Side-chain replacements in a minibinder against an ArsR-type domain

The target is an HTH arsR-type domain-containing protein from unclassified candidate division NC10, and the sequence used may be just one domain of it. The binder is a helical miniprotein of 77 residues. All structures and effects on binding described here come from computer prediction, not from experiment.

Target sequence: MKDMIRLLDALTNPTRMRLVRLLLREELCVCELVDALRTPQYKVSRHLSRLRNIGLVEARRNGRWMYYGIGRRVGLEGFHQDLLKVIDVHLNGSPEVRKDEIRLSRRLTMRRAGHCVVGKTCC

Starting design: DLEGMTAFELLRILRRKVYAARDASRSPEFRRYADKIIAILNTLIEFAEDGGSADNPEALEHLRRILRIFDRMAREQ

The starting design meets the target mainly with its second and third helices. Along helix 2, binder Y33, K36, I37, I40 and T43 follow the target's N-terminal stretch from M1 to M17, with K36 forming a salt bridge to target D9. Binder L44, F47 and D50 continue onto the target's later segment, between I87 and P95. Helix 3 lies against target residues G78 to H90, offering nonpolar side chains such as L63, I66 and F70, while its H62 and R65 make polar bonds to target D82. Helix 1 touches target H90 through binder L11.

Round 1. With K36S/L44W, the binder is predicted to bind much more weakly than the starting design. Both positions lie in helix 2. Binder K36 packs along target I5 and L8 and pairs with D9, while binder L44 sits against target I87, H90 and L91 and has a backbone hydrogen bond with H90. The variant has no reliable modelled placement, so its new contacts are unknown. Serine cannot replace a long, charged side chain, and tryptophan may be too bulky for a site fitted by leucine, but either replacement could be responsible. The pair is dropped.

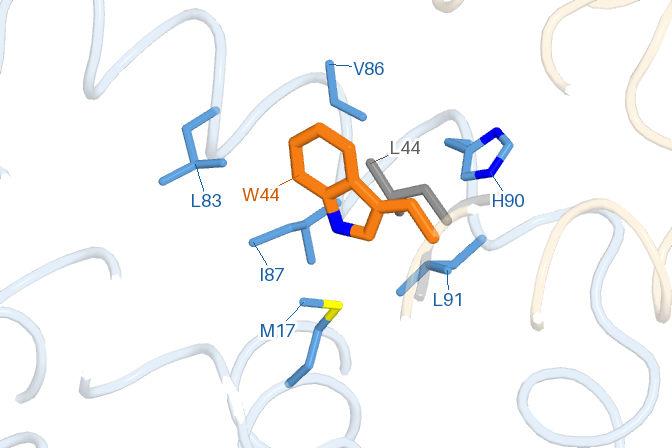
L44W is shown with target M17, L83, V86, I87, H90 and L91, the old side chain in gray, the new one in orange and the target's residues in blue. Dashes in these pictures mark polar contacts in a single prediction; the discussion ignores those that don't recur across predictions.

Round 2. Y33D/F47S is also predicted to bind far more weakly. It removes an aromatic ring from each end of helix 2. Binder Y33 covers target M1, M4, I5 and L8 and hydrogen-bonds to H80, and binder F47 rests on target L91 and S94. Again the model cannot place the variant with confidence. Small polar side chains would probably leave both patches poorly covered, and aspartate would bring a charge to nonpolar neighbors, though the two effects cannot be separated. The starting design stays.

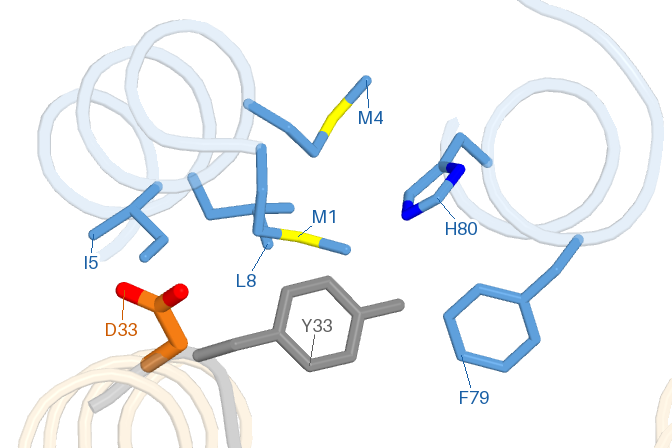
Y33D, with the variant laid onto the earlier design's pose, is shown beside target M1, M4, I5, L8, F79 and H80.

Round 3. G51A leaves predicted binding about the same. Binder G51, at the end of helix 2, has no consistent contact with the target, whereas the methyl group of alanine reaches target G93. Such a small contact at the rim seems to add little in this design, and the replacement is not kept.

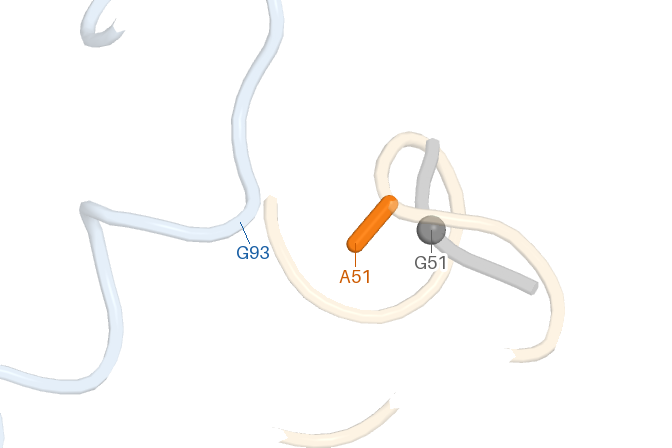
G51A is shown with target G93.

Round 4. For E29V, the prediction is again essentially unchanged. Binder position 29, near the start of helix 2, touches target M1 with either side chain. The glutamate makes no salt bridge to the target, which may be why a neutral, branched residue can stand in for it. E29 remains.

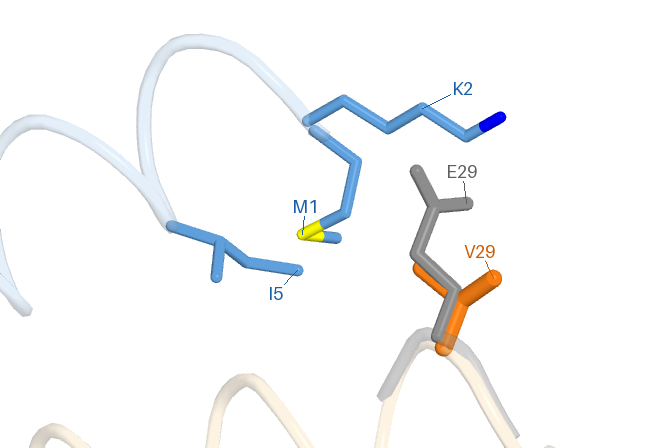
E29V is shown near target M1, K2 and I5.

Round 5. The L11G/E29P variant is predicted to bind much more weakly. In the best design so far, binder L11 reaches from helix 1 to target H90, and binder E29 touches target M1. No dependable arrangement emerges for the variant. Glycine removes the leucine's packing and makes a helix more flexible, while proline restricts the backbone and lacks an amide hydrogen. Since valine is tolerated at 29, loss of the glutamate is an unlikely cause, but either glycine or proline could disturb the binder's own structure. Neither is retained.

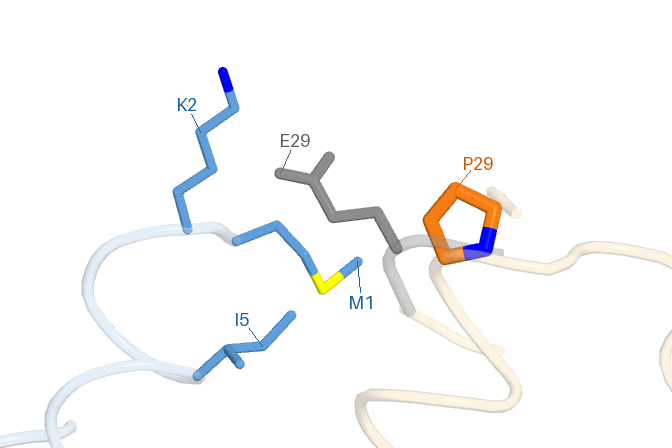
E29P is shown near target M1, K2 and I5.

Round 6. F70L gives a design predicted to bind more weakly. Binder F70, in helix 3, packs against target F79, and the leucine keeps no regular contact with the target. Both side chains are hydrophobic, so the likely difference is the reach and flat face of the ring. Phenylalanine is kept.

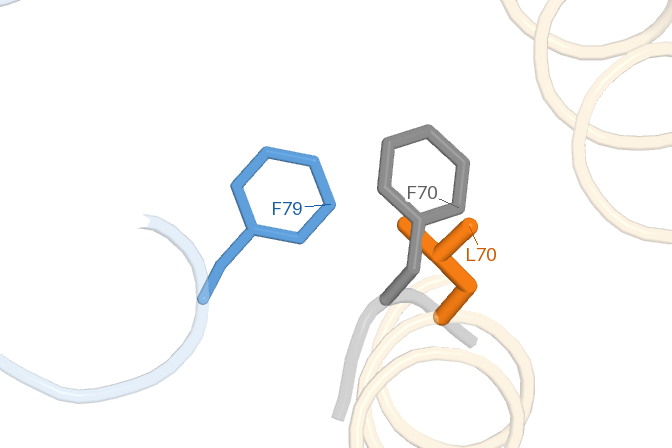
F70L is shown with target F79.

Round 7. D50G makes no appreciable difference to predicted binding. Binder D50, near the end of helix 2, lies against target P95, while the glycine only grazes target G93. An aspartate beside a proline has no charged partner there, so this peripheral contact is probably worth little. The design keeps D50.

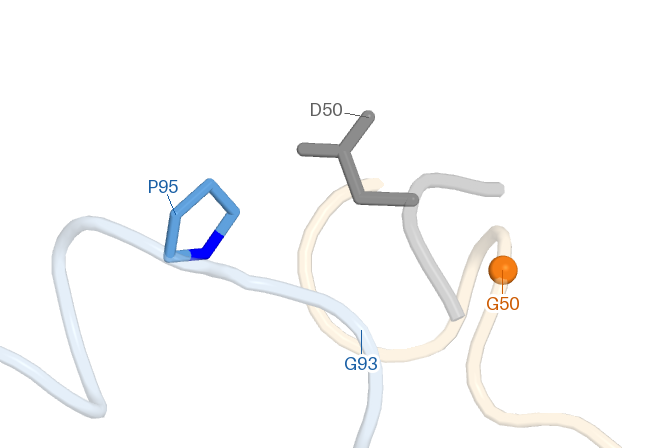
D50G is shown with target G93 and P95.

Round 8. With I37L, the binder is predicted to bind more tightly. Binder I37, in helix 2, touches target L8 and F79. The leucine retains F79 but leaves L8, and binder L44 also loses touch with target I87, so the contacts do not explain the gain. Leucine branches farther from the backbone and generally suits a helix better than isoleucine, which may help the binder settle. I37L is carried forward in the best design so far.

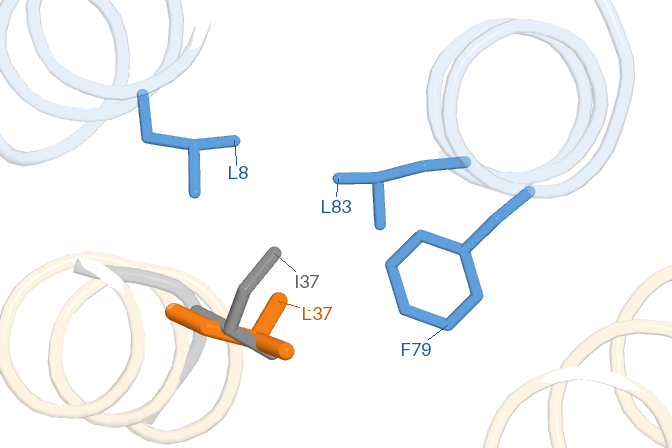
I37L is shown with target L8, F79 and L83.

Round 9. Changing the same position again, L37M, yields weaker predicted binding. The methionine spreads over target L8, F79 and L83, where the leucine meets only F79. Elsewhere, binder L44 parts from target L91 and binder M73 from target F79. The longer, more flexible side chain may win its own contacts at the expense of the surrounding fit, a reminder that touching more residues need not improve an interface. L37 stays.

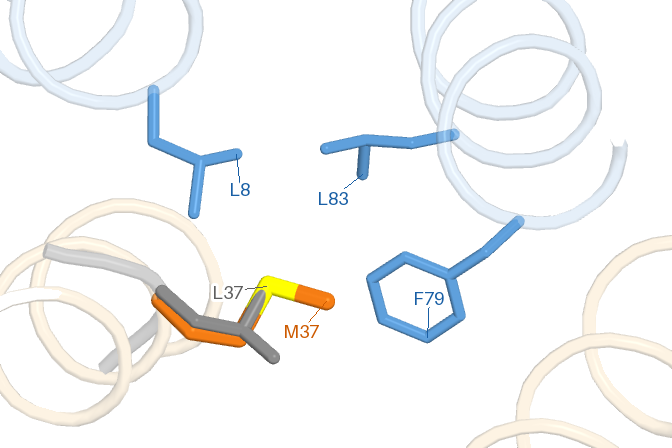
L37M is shown with target L8, F79 and L83.

Round 10. E49Q/L63G is predicted to bind more weakly than the best design so far. Binder position 49, in helix 2, stays clear of the target as either glutamate or glutamine. Binder L63, in helix 3, packs against target V86, which the glycine hardly reaches. Binder A59 also loses target H90, although binder L44 regains target I87. A gap over V86 and a looser helix make L63G the more plausible cause, but it is not tested alone. Both replacements are set aside.

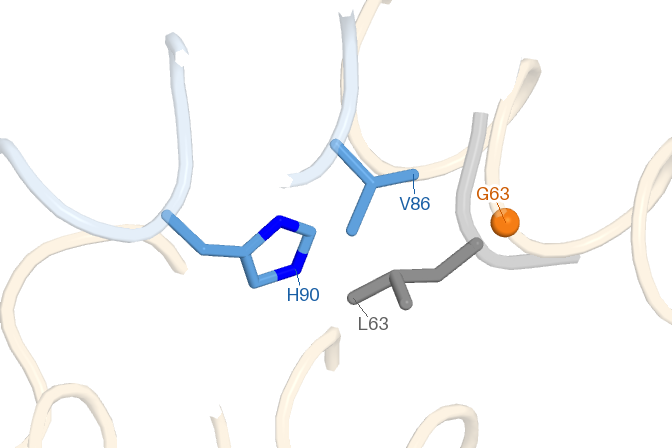
L63G is shown with target V86 and H90.

Round 11. For I40V/T43I, the model predicts tighter binding. These positions are about a turn apart on helix 2. Binder I40 touches target L8, L11, T12 and M17, and the smaller valine keeps only L8 and L11. Binder T43 touches target P14 and M17, and the isoleucine extends that contact to T12 and N13. Binder L37 also picks up target L8, while binder L44 loses target L91. One side chain shrinks as its neighbor grows and becomes nonpolar, which may distribute the packing better across this part of the target. The credit belongs to the pair, and both are carried forward.

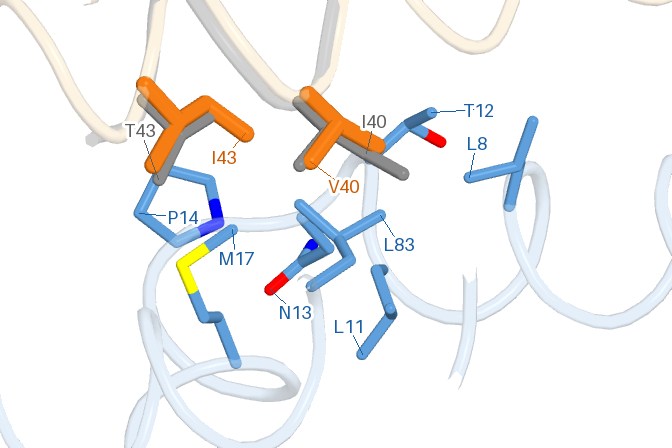
I40V and T43I are shown with target L8, L11, T12, N13, P14, M17 and L83.

Round 12. L37I/I43L, which swaps two side chains of helix 2 for their isomers, is predicted to bind more weakly. At binder position 37, isoleucine keeps target F79 but gives up L8. At binder position 43, leucine keeps target T12, P14 and M17 but gives up N13. A new contact between binder A48 and target H90 does not make up the difference. Size and hydrophobicity are unchanged, which points to the placement of the branches. The result agrees with the preference for L37 in round 8, so it leaves the separate effect of I43L open. L37 and I43 remain.

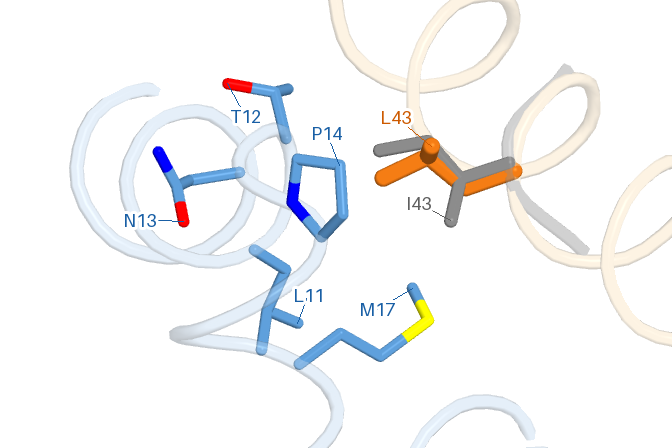
I43L is shown with target L11, T12, N13, P14 and M17.

Round 13. Predicted binding holds about level with A39G/E49R, both in helix 2. Binder A39 rests on target T12, which the glycine merely brushes, and position 49 remains out of contact after its charge is reversed. Binder F47 gains target V97, while binder N56 loses target V89. Neither replaced side chain seems central to the interface, although small opposing effects could cancel. The pair is not adopted.

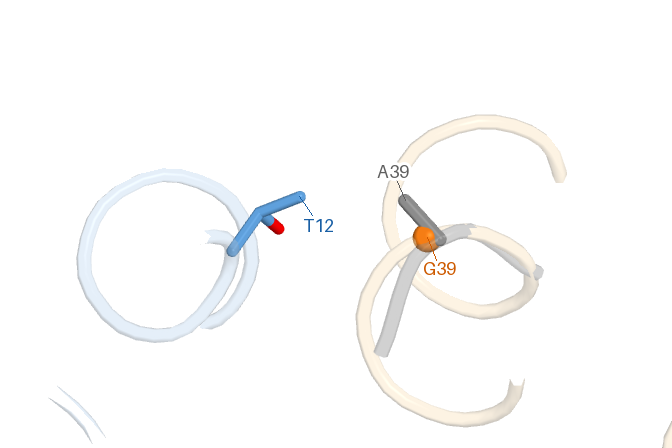
A39G is shown with target T12.

Round 14. The A48G/G51A variant is predicted to bind more tightly. At the end of helix 2, binder position 48 only skims target H90 before and after, while the new A51 meets target G93, which G51 does not. Other changes spread across the interface. Binder N56, in the loop, gains a hydrogen bond to the backbone of target V89, and binder M73 reaches target M1 and M4. Binder Y33 loses its packing and hydrogen bond with target H80, and binder L37 leaves target F79. This pattern suggests a small shift of the whole binder. G51A alone is neutral in round 3, so the gain may depend on A48G, on the combination, or on the replacements adopted in between. Both enter the best design so far.

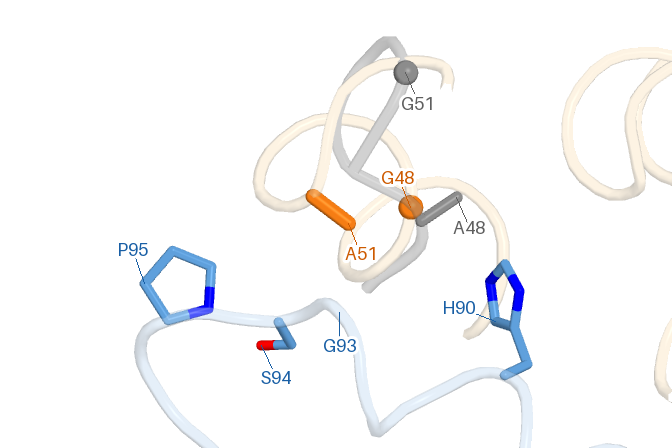
G51A and A48G, with the old binder laid onto the new pose, are shown with target H90, G93, S94 and P95.

Round 15. M73L is predicted to bind about as well as the best design so far. Binder M73, late in helix 3, touches target M1 and M4, and the shorter leucine keeps M4. Contact with the target's first residue appears dispensable here, perhaps because chain ends tend to be mobile. M73 is retained.

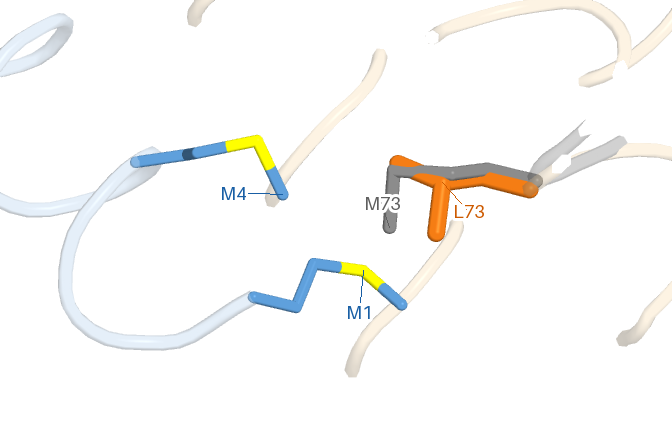
M73L is shown with target M1 and M4.

Round 16. I66K produces a design predicted to bind far more weakly. Binder I66, in the middle of helix 3, packs against target D82 and L83. The lysine touches both, as well as F79, but forms no salt bridge with D82. Binder N56 loses its hydrogen bond to target V89, binder H62 its packing on target D82 and binder M73 its contact with target M1, while binder A59 gains target V89. The likely problem is an unpaired charge among nonpolar side chains, which also unsettles neighboring contacts. Having an acidic residue nearby does not guarantee a partner for lysine. I66 stays.

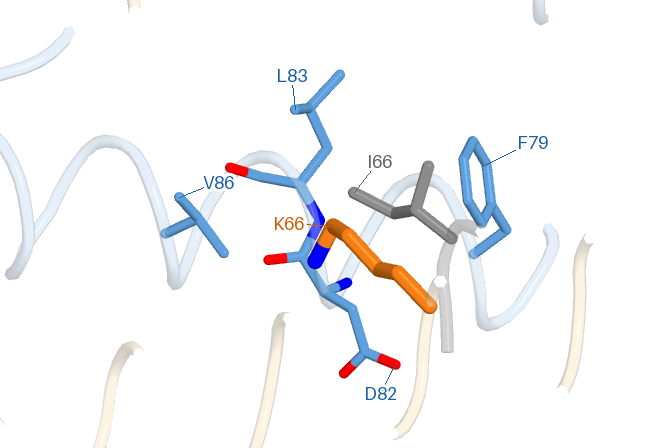
I66K is shown with target F79, D82, L83 and V86.

Round 17. With Y33L, predicted binding is practically unchanged. In helix 2, the leucine keeps the tyrosine's contacts with target M1, M4 and I5 but not L8, and binder M73 loses target M1. The tyrosine's hydrogen bond to target H80 is already absent in this design, so nonpolar coverage may be all that the position needs. That would also fit round 2, where aspartate is tried here alongside another replacement. Y33 is kept.

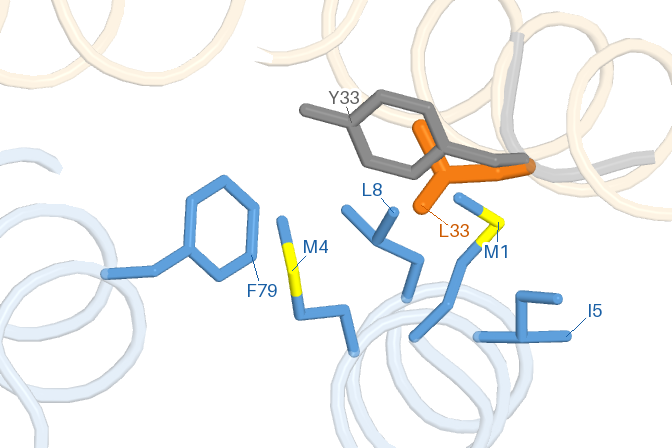
Y33L is shown with target M1, M4, I5, L8 and F79.

The best design overall is that of round 14, which carries I37L/I40V/T43I/A48G/G51A. It is predicted to bind much more tightly than the starting design, and its interface is modelled with confidence.

Final design: DLEGMTAFELLRILRRKVYAARDASRSPEFRRYADKLIAVLNILIEFGEDAGSADNPEALEHLRRILRIFDRMAREQ

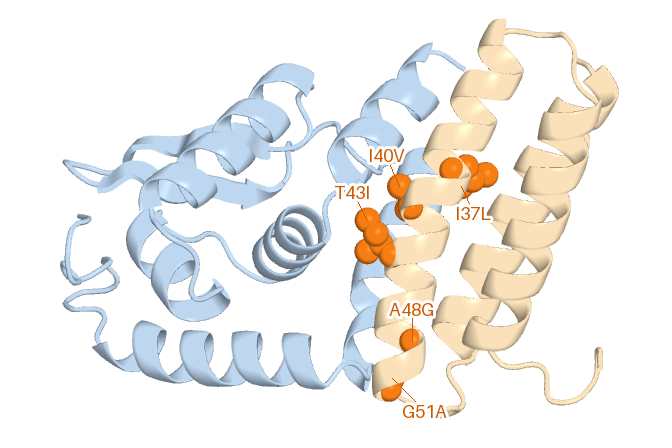
The whole final complex is shown with the target in pale blue, the binder in pale orange and the side chains that differ from the start as orange spheres.

For this target, the predictions favor a closely fitted nonpolar strip on binder helix 2, laid along target M1 to M17. Binder position 33 accepts tyrosine or leucine, position 37 does better with leucine than with isoleucine or methionine, and V40 with I43 is the preferred pairing across target L8 to M17. Farther along, binder L44 and F47 cover target M17, V86, H90 and L91, and the combination of G48 and A51 is favored near target H90 and G93. On helix 3, the predictions favor isoleucine over lysine at 66 against target L83 and, less certainly, leucine at 63 against target V86. Phenylalanine is preferred to leucine at 70, although F70 has no steady target contact in the final model.

Polar bonds border this core, with binder K36 paired to target D9, binder H62 and R65 to target D82, binder E58 to target K85, and binder N56 to the backbone of target V89, though none is tested by a replacement of its own. Binder positions 29, 39, 49, 50 and 73 each tolerate at least one alternative. The predictions argue against an unpaired charge in the nonpolar face and, on the evidence of paired replacements, against stripping large contact residues down to glycine or small polar ones, putting tryptophan at 44, or putting proline at 29. Throughout, they favor side chains whose shape suits their neighbors over those that simply touch more of the target.